Editing a minibinder against ribosomal protein uS10

The target is small ribosomal subunit protein uS10: MNTKVEGKGEPEIQQQMNRIRVTLNSPDVKKLEKVCSDLIRAAKENAVQVNGPVRMPTKTLRITTRKTPCGEGSKTWDRFQMRIHKRIIDLKSTSEIVKKITAIGISPGVDIEFTIANS

The starting binder is: SRERRVVRRARRLVRRIRRKIDEFQEPGVSRGEKRRILRQIKRLFARLMRVLRENDYPSLRIVRAKASRLDIAINVLDFGLRNGANIRVRLVD

This is the structural model for those sequences.
Amino acid sequence: MNTKVEGKGEPEIQQQMNRIRVTLNSPDVKKLEKVCSDLIRAAKENAVQVNGPVRMPTKTLRITTRKTPCGEGSKTWDRFQMRIHKRIIDLKSTSEIVKKITAIGISPGVDIEFTIANS
Amino acid sequence: SRERRVVRRARRLVRRIRRKIDEFQEPGVSRGEKRRILRQIKRLFARLMRVLRENDYPSLRIVRAKASRLDIAINVLDFGLRNGANIRVRLVD
Repeated sequence: MNTKVEGKGEPEIQQQMNRIRVTLNSPDVKKLEKVCSDLIRAAKENAVQVNGPVRMPTKTLRITTRKTPCGEGSKTWDRFQMRIHKRIIDLKSTSEIVKKITAIGISPGVDIEFTIANS
Repeated sequence: SRERRVVRRARRLVRRIRRKIDEFQEPGVSRGEKRRILRQIKRLFARLMRVLRENDYPSLRIVRAKASRLDIAINVLDFGLRNGANIRVRLVD
């Protein structure tokens, strides 16, 4: 008689490998590069398979507004342009190691999206 | 401030969830006990999501979380809470 308990049908919280895509966006290239560098360094220190950073096309946002509502004669416009830089980093990691990698600090102004799939 | 209070409340829930995950994973815990602990984790997680939603933190939401994915979801959410960044988590099949 086998006395081993198989976890079939039981809810489990497991140490399984996850494919994680980190998508980073920022108007500030220096902050973006620092966060990417810190993440990749932390991943390598924990022997995590890491790919990237992959540079994605920069998005340009343009906003044109009137300078004043009561500009008689000569009309003036303010043009605001912002470039949003984008990087992608792919990881294969367990939850425990993700906890270690995300112990870094990040600067405000960097948007991060984690897309997590099973391996 | 209201923002600081929300973050403190959310981080308390994160810590409680982590402790329950640790309890779930202790050696010698029976199947019945694991089920009870998992129900507690799910209730705490639902409360955390409600706190974030009700206080305008939609960028920290998780669309759907399976039990096997709760630990990684919690770790990413805590990262966002610590850093004040706009962090989104998307769990795909």

All structures and outcomes here are computed predictions, untested by experiment.

Q: In round 1, are the binder edits p.Ser68Ile and p.Leu91Trp expected to enhance or reduce affinity?

A: They are expected to enhance it greatly, and this variant becomes the current lead. In the binder's third helix, Ile68 rests against target Ile13 and Gln16, which serine only grazed. On the binder's strand, Trp91 has less contact with target Ile116 than leucine had. The whole binder also shifts, and this round alone cannot credit either edit.

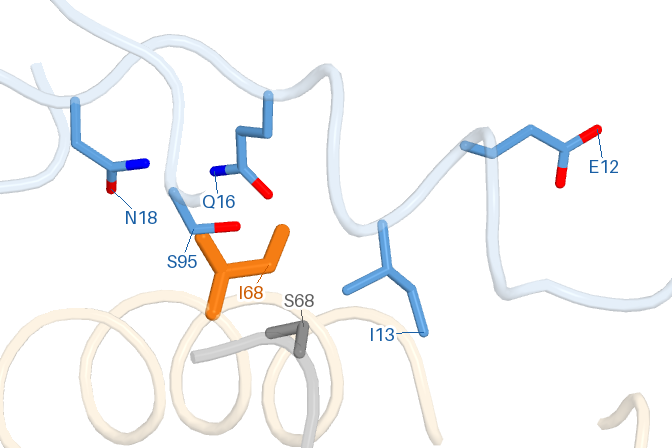
The p.Ser68Ile site, with the old side chain gray, the new one orange, and target residues including Ile13 and Gln16 blue. These views use one predicted model apiece and draw its polar contacts as dashes; the discussion ignores those that don't recur across predictions.

Q: How do p.Arg53Tyr and p.Asp71Tyr affect the binder compared with the current lead?

A: The variant probably underperforms badly and is dropped. Binder Arg53, in the second helix, lay against target Glu10, while binder Asp71, in the third, hydrogen-bonded to target Ser95. With two bulky tyrosines replacing these charged residues, no reliable binding arrangement emerges, and either edit could be responsible.

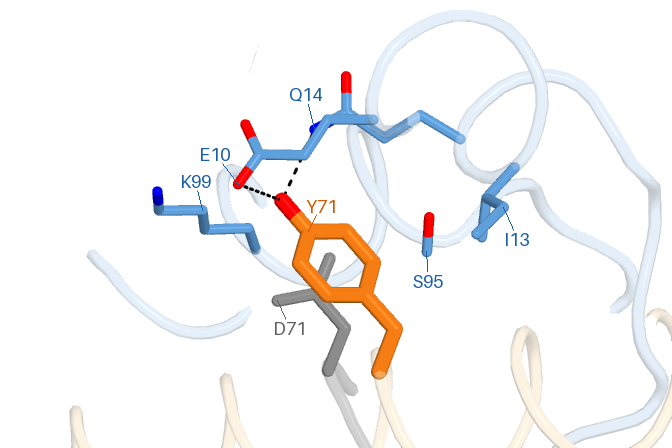
The p.Asp71Tyr site, with target residues including Ser95 and Lys99.

Q: Does p.Ala85Met make the association less stable?

A: Yes, it is predicted to be far less stable, so alanine stays. This binder loop residue touched target Ile106, and methionine also reaches Pro108 and Ile112. However, neighbouring binder Asn86 loses its contact with target Asp111 and its backbone hydrogen bond to Ile112. The added bulk may disturb backbone pairing.

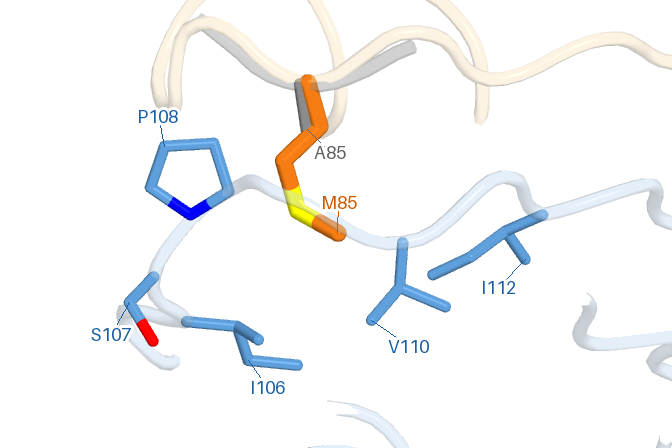
The p.Ala85Met site, with target residues including Ile106, Pro108 and Ile112.

Q: Is binding preserved, improved or reduced following p.Asp56Asn?

A: Predicted binding is preserved, and the current lead is unchanged. Neither side chain at this binder loop position keeps in contact with the target, which may explain why removing the charge matters little.

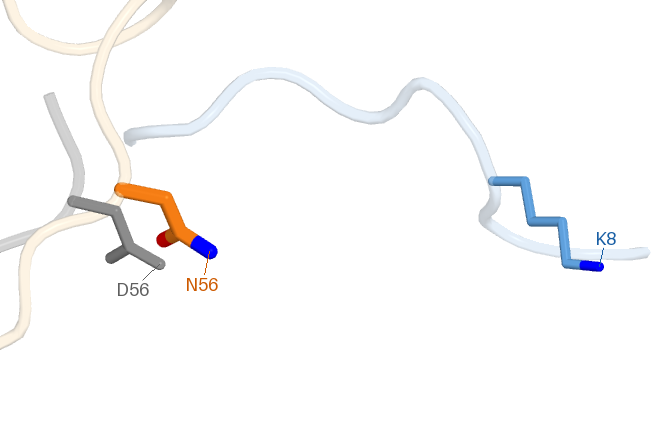
The p.Asp56Asn site, with target Lys8.

Q: Would p.Asn83Ile make a stronger or a weaker candidate?

A: A much weaker one, by prediction, so it is discarded. In the binder's third helix, Asn83 sat against target Gly105 and Ile106 and hydrogen-bonded to the Ile106 backbone. An isoleucine side chain cannot form that bond, a possible reason why the variant cannot be placed with confidence.

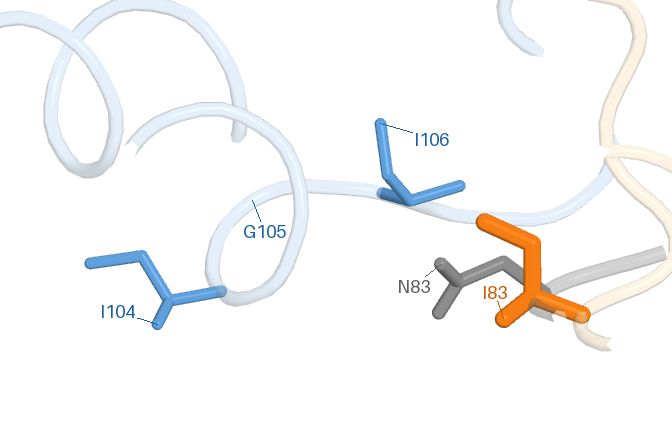
The p.Asn83Ile site, with target Ile104, Gly105 and Ile106.

Q: What is the expected affinity change for p.Val89Arg?

A: A large decrease, so valine stays. On the binder's strand, Val89 only brushed target Phe114, yet arginine leaves no dependable model of the complex. That faint contact does not explain the loss, though a long, charged side chain might unsettle the strand.

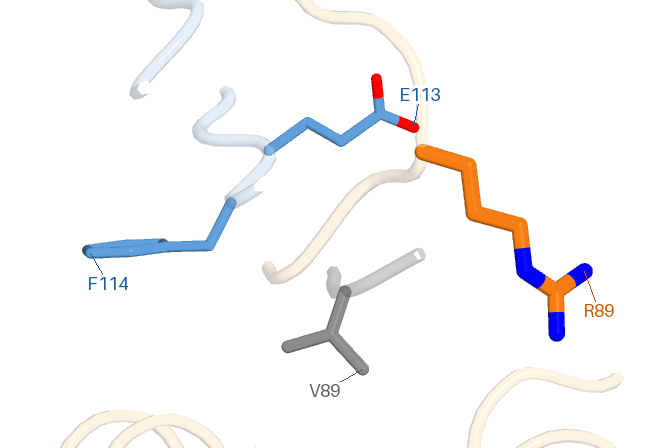
The p.Val89Arg variant laid onto the earlier design's pose, with target Glu113 and Phe114.

Q: Are p.Ala73Tyr and p.Ile87Leu together expected to enhance or reduce affinity?

A: They are expected to reduce it sharply, and neither is kept. In the binder's third helix, Tyr73 gains packing and a hydrogen bond with target Ile116, which alanine hardly reached. On the strand, binder residue 87 trades target Phe114 for Ile106. The binder shifts, and its Phe79 leaves target Ile104 and Ile106, so the local gains may come at the cost of overall fit.

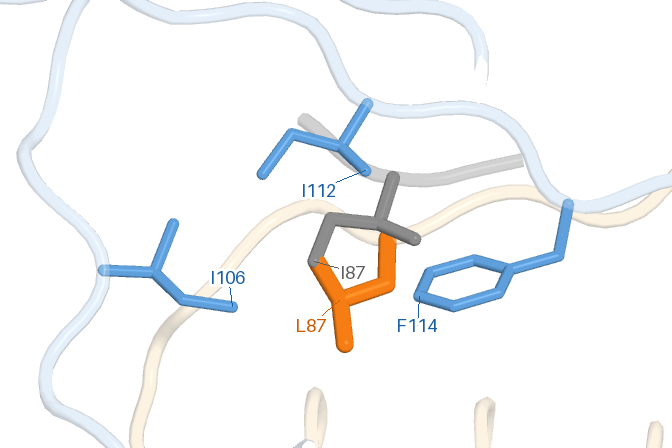
The p.Ile87Leu site, with target Ile106, Ile112 and Phe114.

Q: How does a binder carrying p.Arg53Val and p.Ala73Val compare with the current lead?

A: It probably falls far short and is set aside. The shorter binder Val53 loses target Glu10, while binder Val73, like alanine, only skims target Ile116. Farther away, binder Asn83 lets go of target Ile106, and binder Ile87 of target Ile112. The round does not separate the two edits.

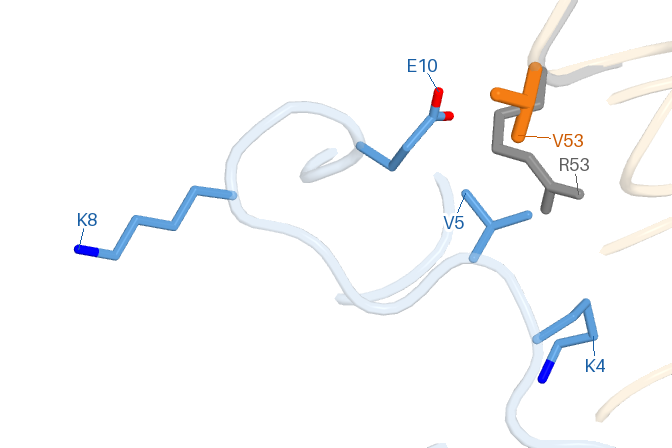
The p.Arg53Val site, with target residues including Lys8 and Glu10.

Q: Does p.Asn83Gln make the association less stable?

A: Yes, modelled stability falls, and asparagine stays. Glutamine keeps the hydrogen bond to the target's Ile106 backbone but loses the close fit against Gly105 and Ile106. Binder Arg90 also loses its salt bridge to target Glu113. Alongside the isoleucine result, this suggests that both the amide and its reach matter.

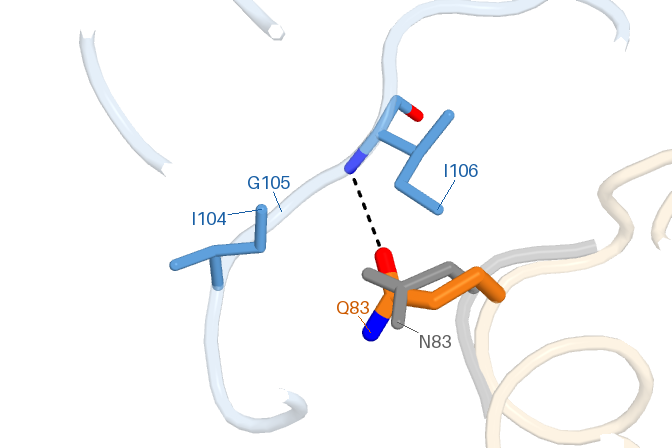
The p.Asn83Gln site, with target Ile104, Gly105 and Ile106.

Q: Is binding preserved, improved or reduced following p.Ile68Val?

A: It is predicted to be preserved, and the edit is not adopted. The smaller valine keeps target Ile13 but gives up Gln16. Binder Met49 now also meets target Ile13, perhaps compensating.

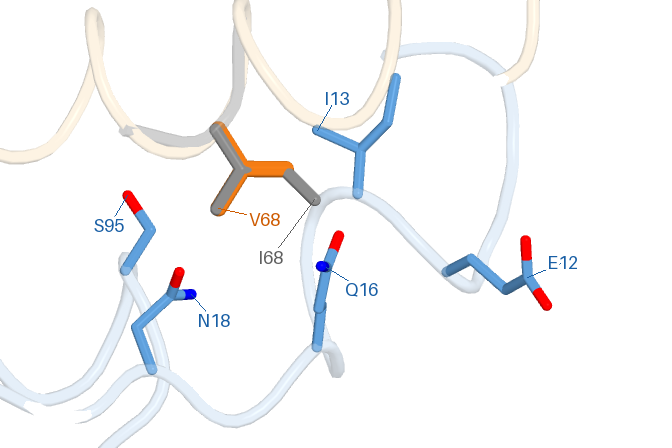
The p.Ile68Val site, with target residues including Ile13 and Gln16.

Q: Would p.Arg69Gln with p.Ile72Val make a stronger or a weaker candidate?

A: Weaker, the prediction suggests, so both third-helix edits are dropped. Binder Gln69 still touches target Ile116, and hydrogen-bonds to Asn118 where arginine lay against it. Binder Val72, one carbon smaller than isoleucine, no longer reaches target Ile20. Poorer hydrophobic filling may contribute, as may the hydrogen bonds lost by binder Arg82 and Asn83.

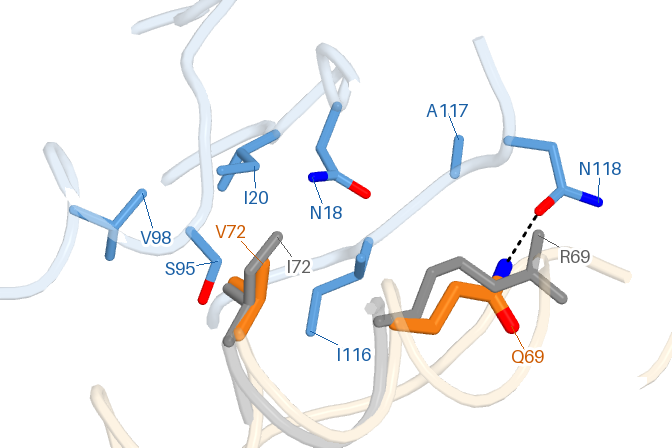
The p.Ile72Val and p.Arg69Gln sites, with target residues including Ile20, Ile116 and Asn118.

Q: What is the expected affinity change for p.Val76Leu with p.Arg90Ile?

A: A decrease, so the current lead stands. In the third helix, binder Leu76 adds target Val98 to valine's contact with Phe114. On the strand, binder Ile90 keeps its backbone pairing but loses target Thr115 and, being uncharged, the salt bridge to Glu113. Binder Ile87 also loses target Ile112. Either edit could contribute.

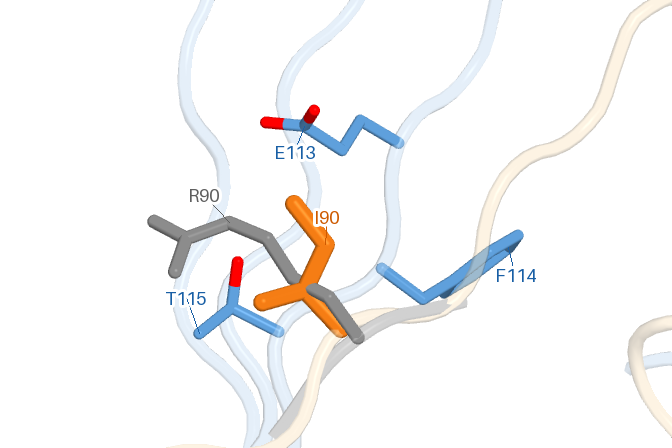
The p.Arg90Ile site, with target Glu113, Phe114 and Thr115.

Q: Is p.Phe79Tyr expected to enhance or reduce affinity?

A: It is expected to reduce it, and phenylalanine stays. From the binder's third helix, Phe79 nestled against target Thr102, Ile104 and Ile106. Tyrosine adds target Ala103 and swaps packing on Ile104 for a hydrogen bond to its backbone. Binder Arg82 and Asn83 lose their own bonds to the target backbone, so accommodating the hydroxyl seems to cost more than it returns.

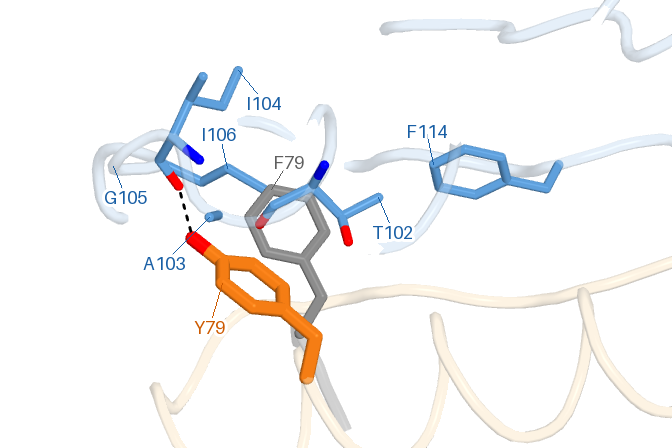
The p.Phe79Tyr site, with target residues including Thr102, Ile104 and Ile106.

Q: How do p.Ile87Val and p.Val89Arg affect the binder compared with the current lead?

A: The variant probably does far worse and is discarded. Binder Ile87 sat against target Ile112 and Phe114, with binder Val89 just reaching the latter; after the edits, the binding arrangement is uncertain. Since p.Val89Arg did similar damage alone, this says little about p.Ile87Val.

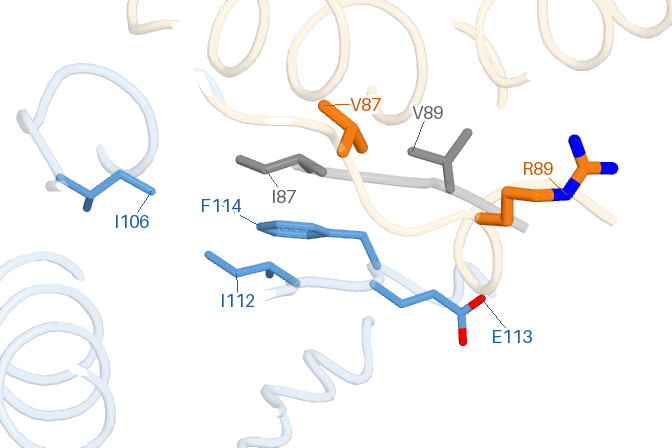
The p.Ile87Val and p.Val89Arg variant laid onto the earlier design's pose, with target residues including Ile112 and Phe114.

Q: Do p.Ile68Ser and p.Val76Leu make the association less stable?

A: No, computed stability is about the same, and the pair is not adopted. Binder Ser68 keeps isoleucine's contacts and adds hydrogen bonds to target Asn18 and the Ile13 backbone. Binder Leu76 again gains target Val98, while binder Ile87 again loses target Ile112. Gains and losses may cancel.

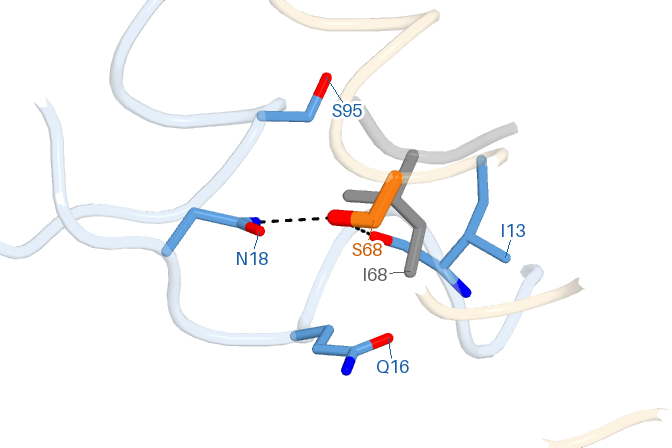
The p.Ile68Ser site, with target Ile13, Gln16, Asn18 and Ser95.

Q: Is binding preserved, improved or reduced following p.Ile68Ser alone?

A: Predicted binding improves, and this variant becomes the current lead. The restored serine makes the same two hydrogen bonds, which isoleucine's side chain cannot, and binder Met49 and Ala67 close in on target Ile13. A small hydroxyl side chain appears to suit this partly polar site. The comparison also implies that p.Val76Leu erased the benefit in the previous round.

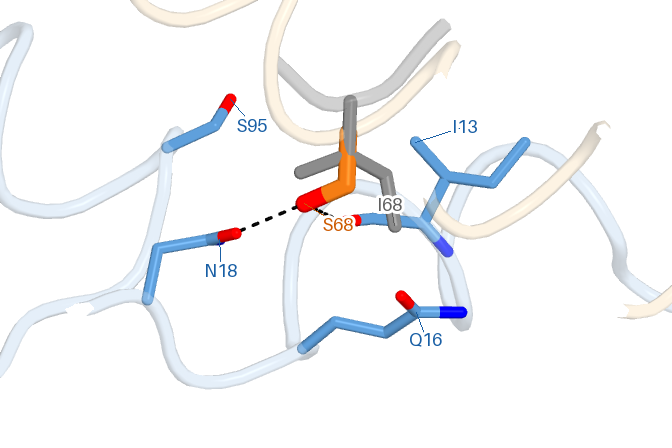
The p.Ile68Ser site, with target Ile13, Gln16, Asn18 and Ser95.

Q: Would p.Asn86Trp with p.Arg90Tyr make a stronger or a weaker candidate?

A: Far weaker, by prediction, and neither edit is kept. In the binder's loop, Asn86 hydrogen-bonded to target Asp111, while binder Arg90 formed a salt bridge with target Glu113. Large aromatic rings may suit these acidic partners poorly, but the modelled complex is too uncertain to show how.

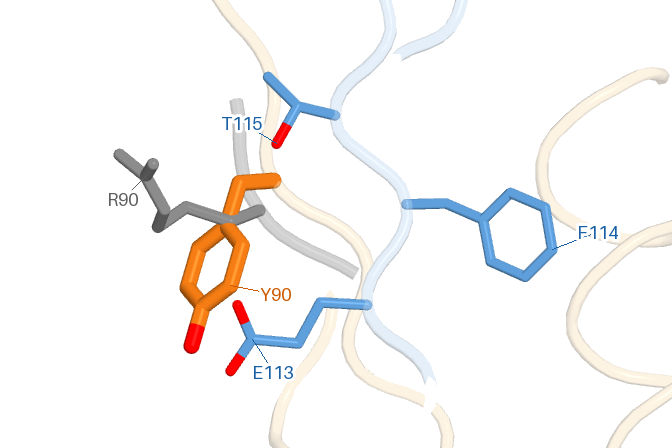
The p.Arg90Tyr site, with target Glu113, Phe114 and Thr115.

The best design overall comes from round 16: SRERRVVRRARRLVRRIRRKIDEFQEPGVSRGEKRRILRQIKRLFARLMRVLRENDYPSLRIVRAKASRLDIAINVLDFGLRNGANIRVRWVD

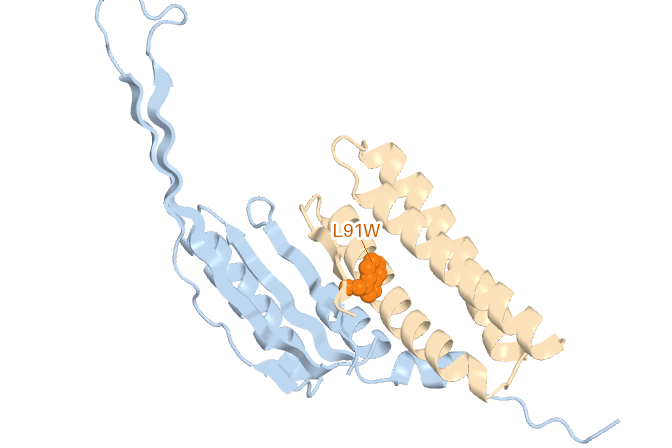
The final complex, with the target pale blue, the binder pale orange, and the side chain that differs from the start as orange spheres.

This design is predicted to bind far better than the start. With Ser68 restored, p.Leu91Trp is the only difference and so earns the credit. Direct contacts do not explain the gain, since binder Trp91 has no steady target partner in the final complex.

The predictions favor a binder whose backbone, at residues 86, 88, 90 and 92, pairs with the target strand from Ile112 to Ile116. Along it, binder Asn86 meets target Asp111, binder Arg88 and Arg90 offset the charge of target Glu113, and hydrophobic binder Ile87 covers target Ile112 and Phe114. Tryptophan is favored over leucine at binder position 91.

On the binder's third helix, they favor well-sized hydrophobic side chains: Ile72 toward target Ile20, Val76 on target Phe114, and Phe79 against target Ile104 and Ile106. Around these, polar binder residues Ser68, Asp71, Arg82 and Asn83 supply hydrogen bonds. They disfavor arginine at binder position 89, extra bulk at 76 or 85, a hydroxyl on the ring at 79, and a longer or nonpolar residue at 83. Added contacts often fail to help when existing ones are lost elsewhere.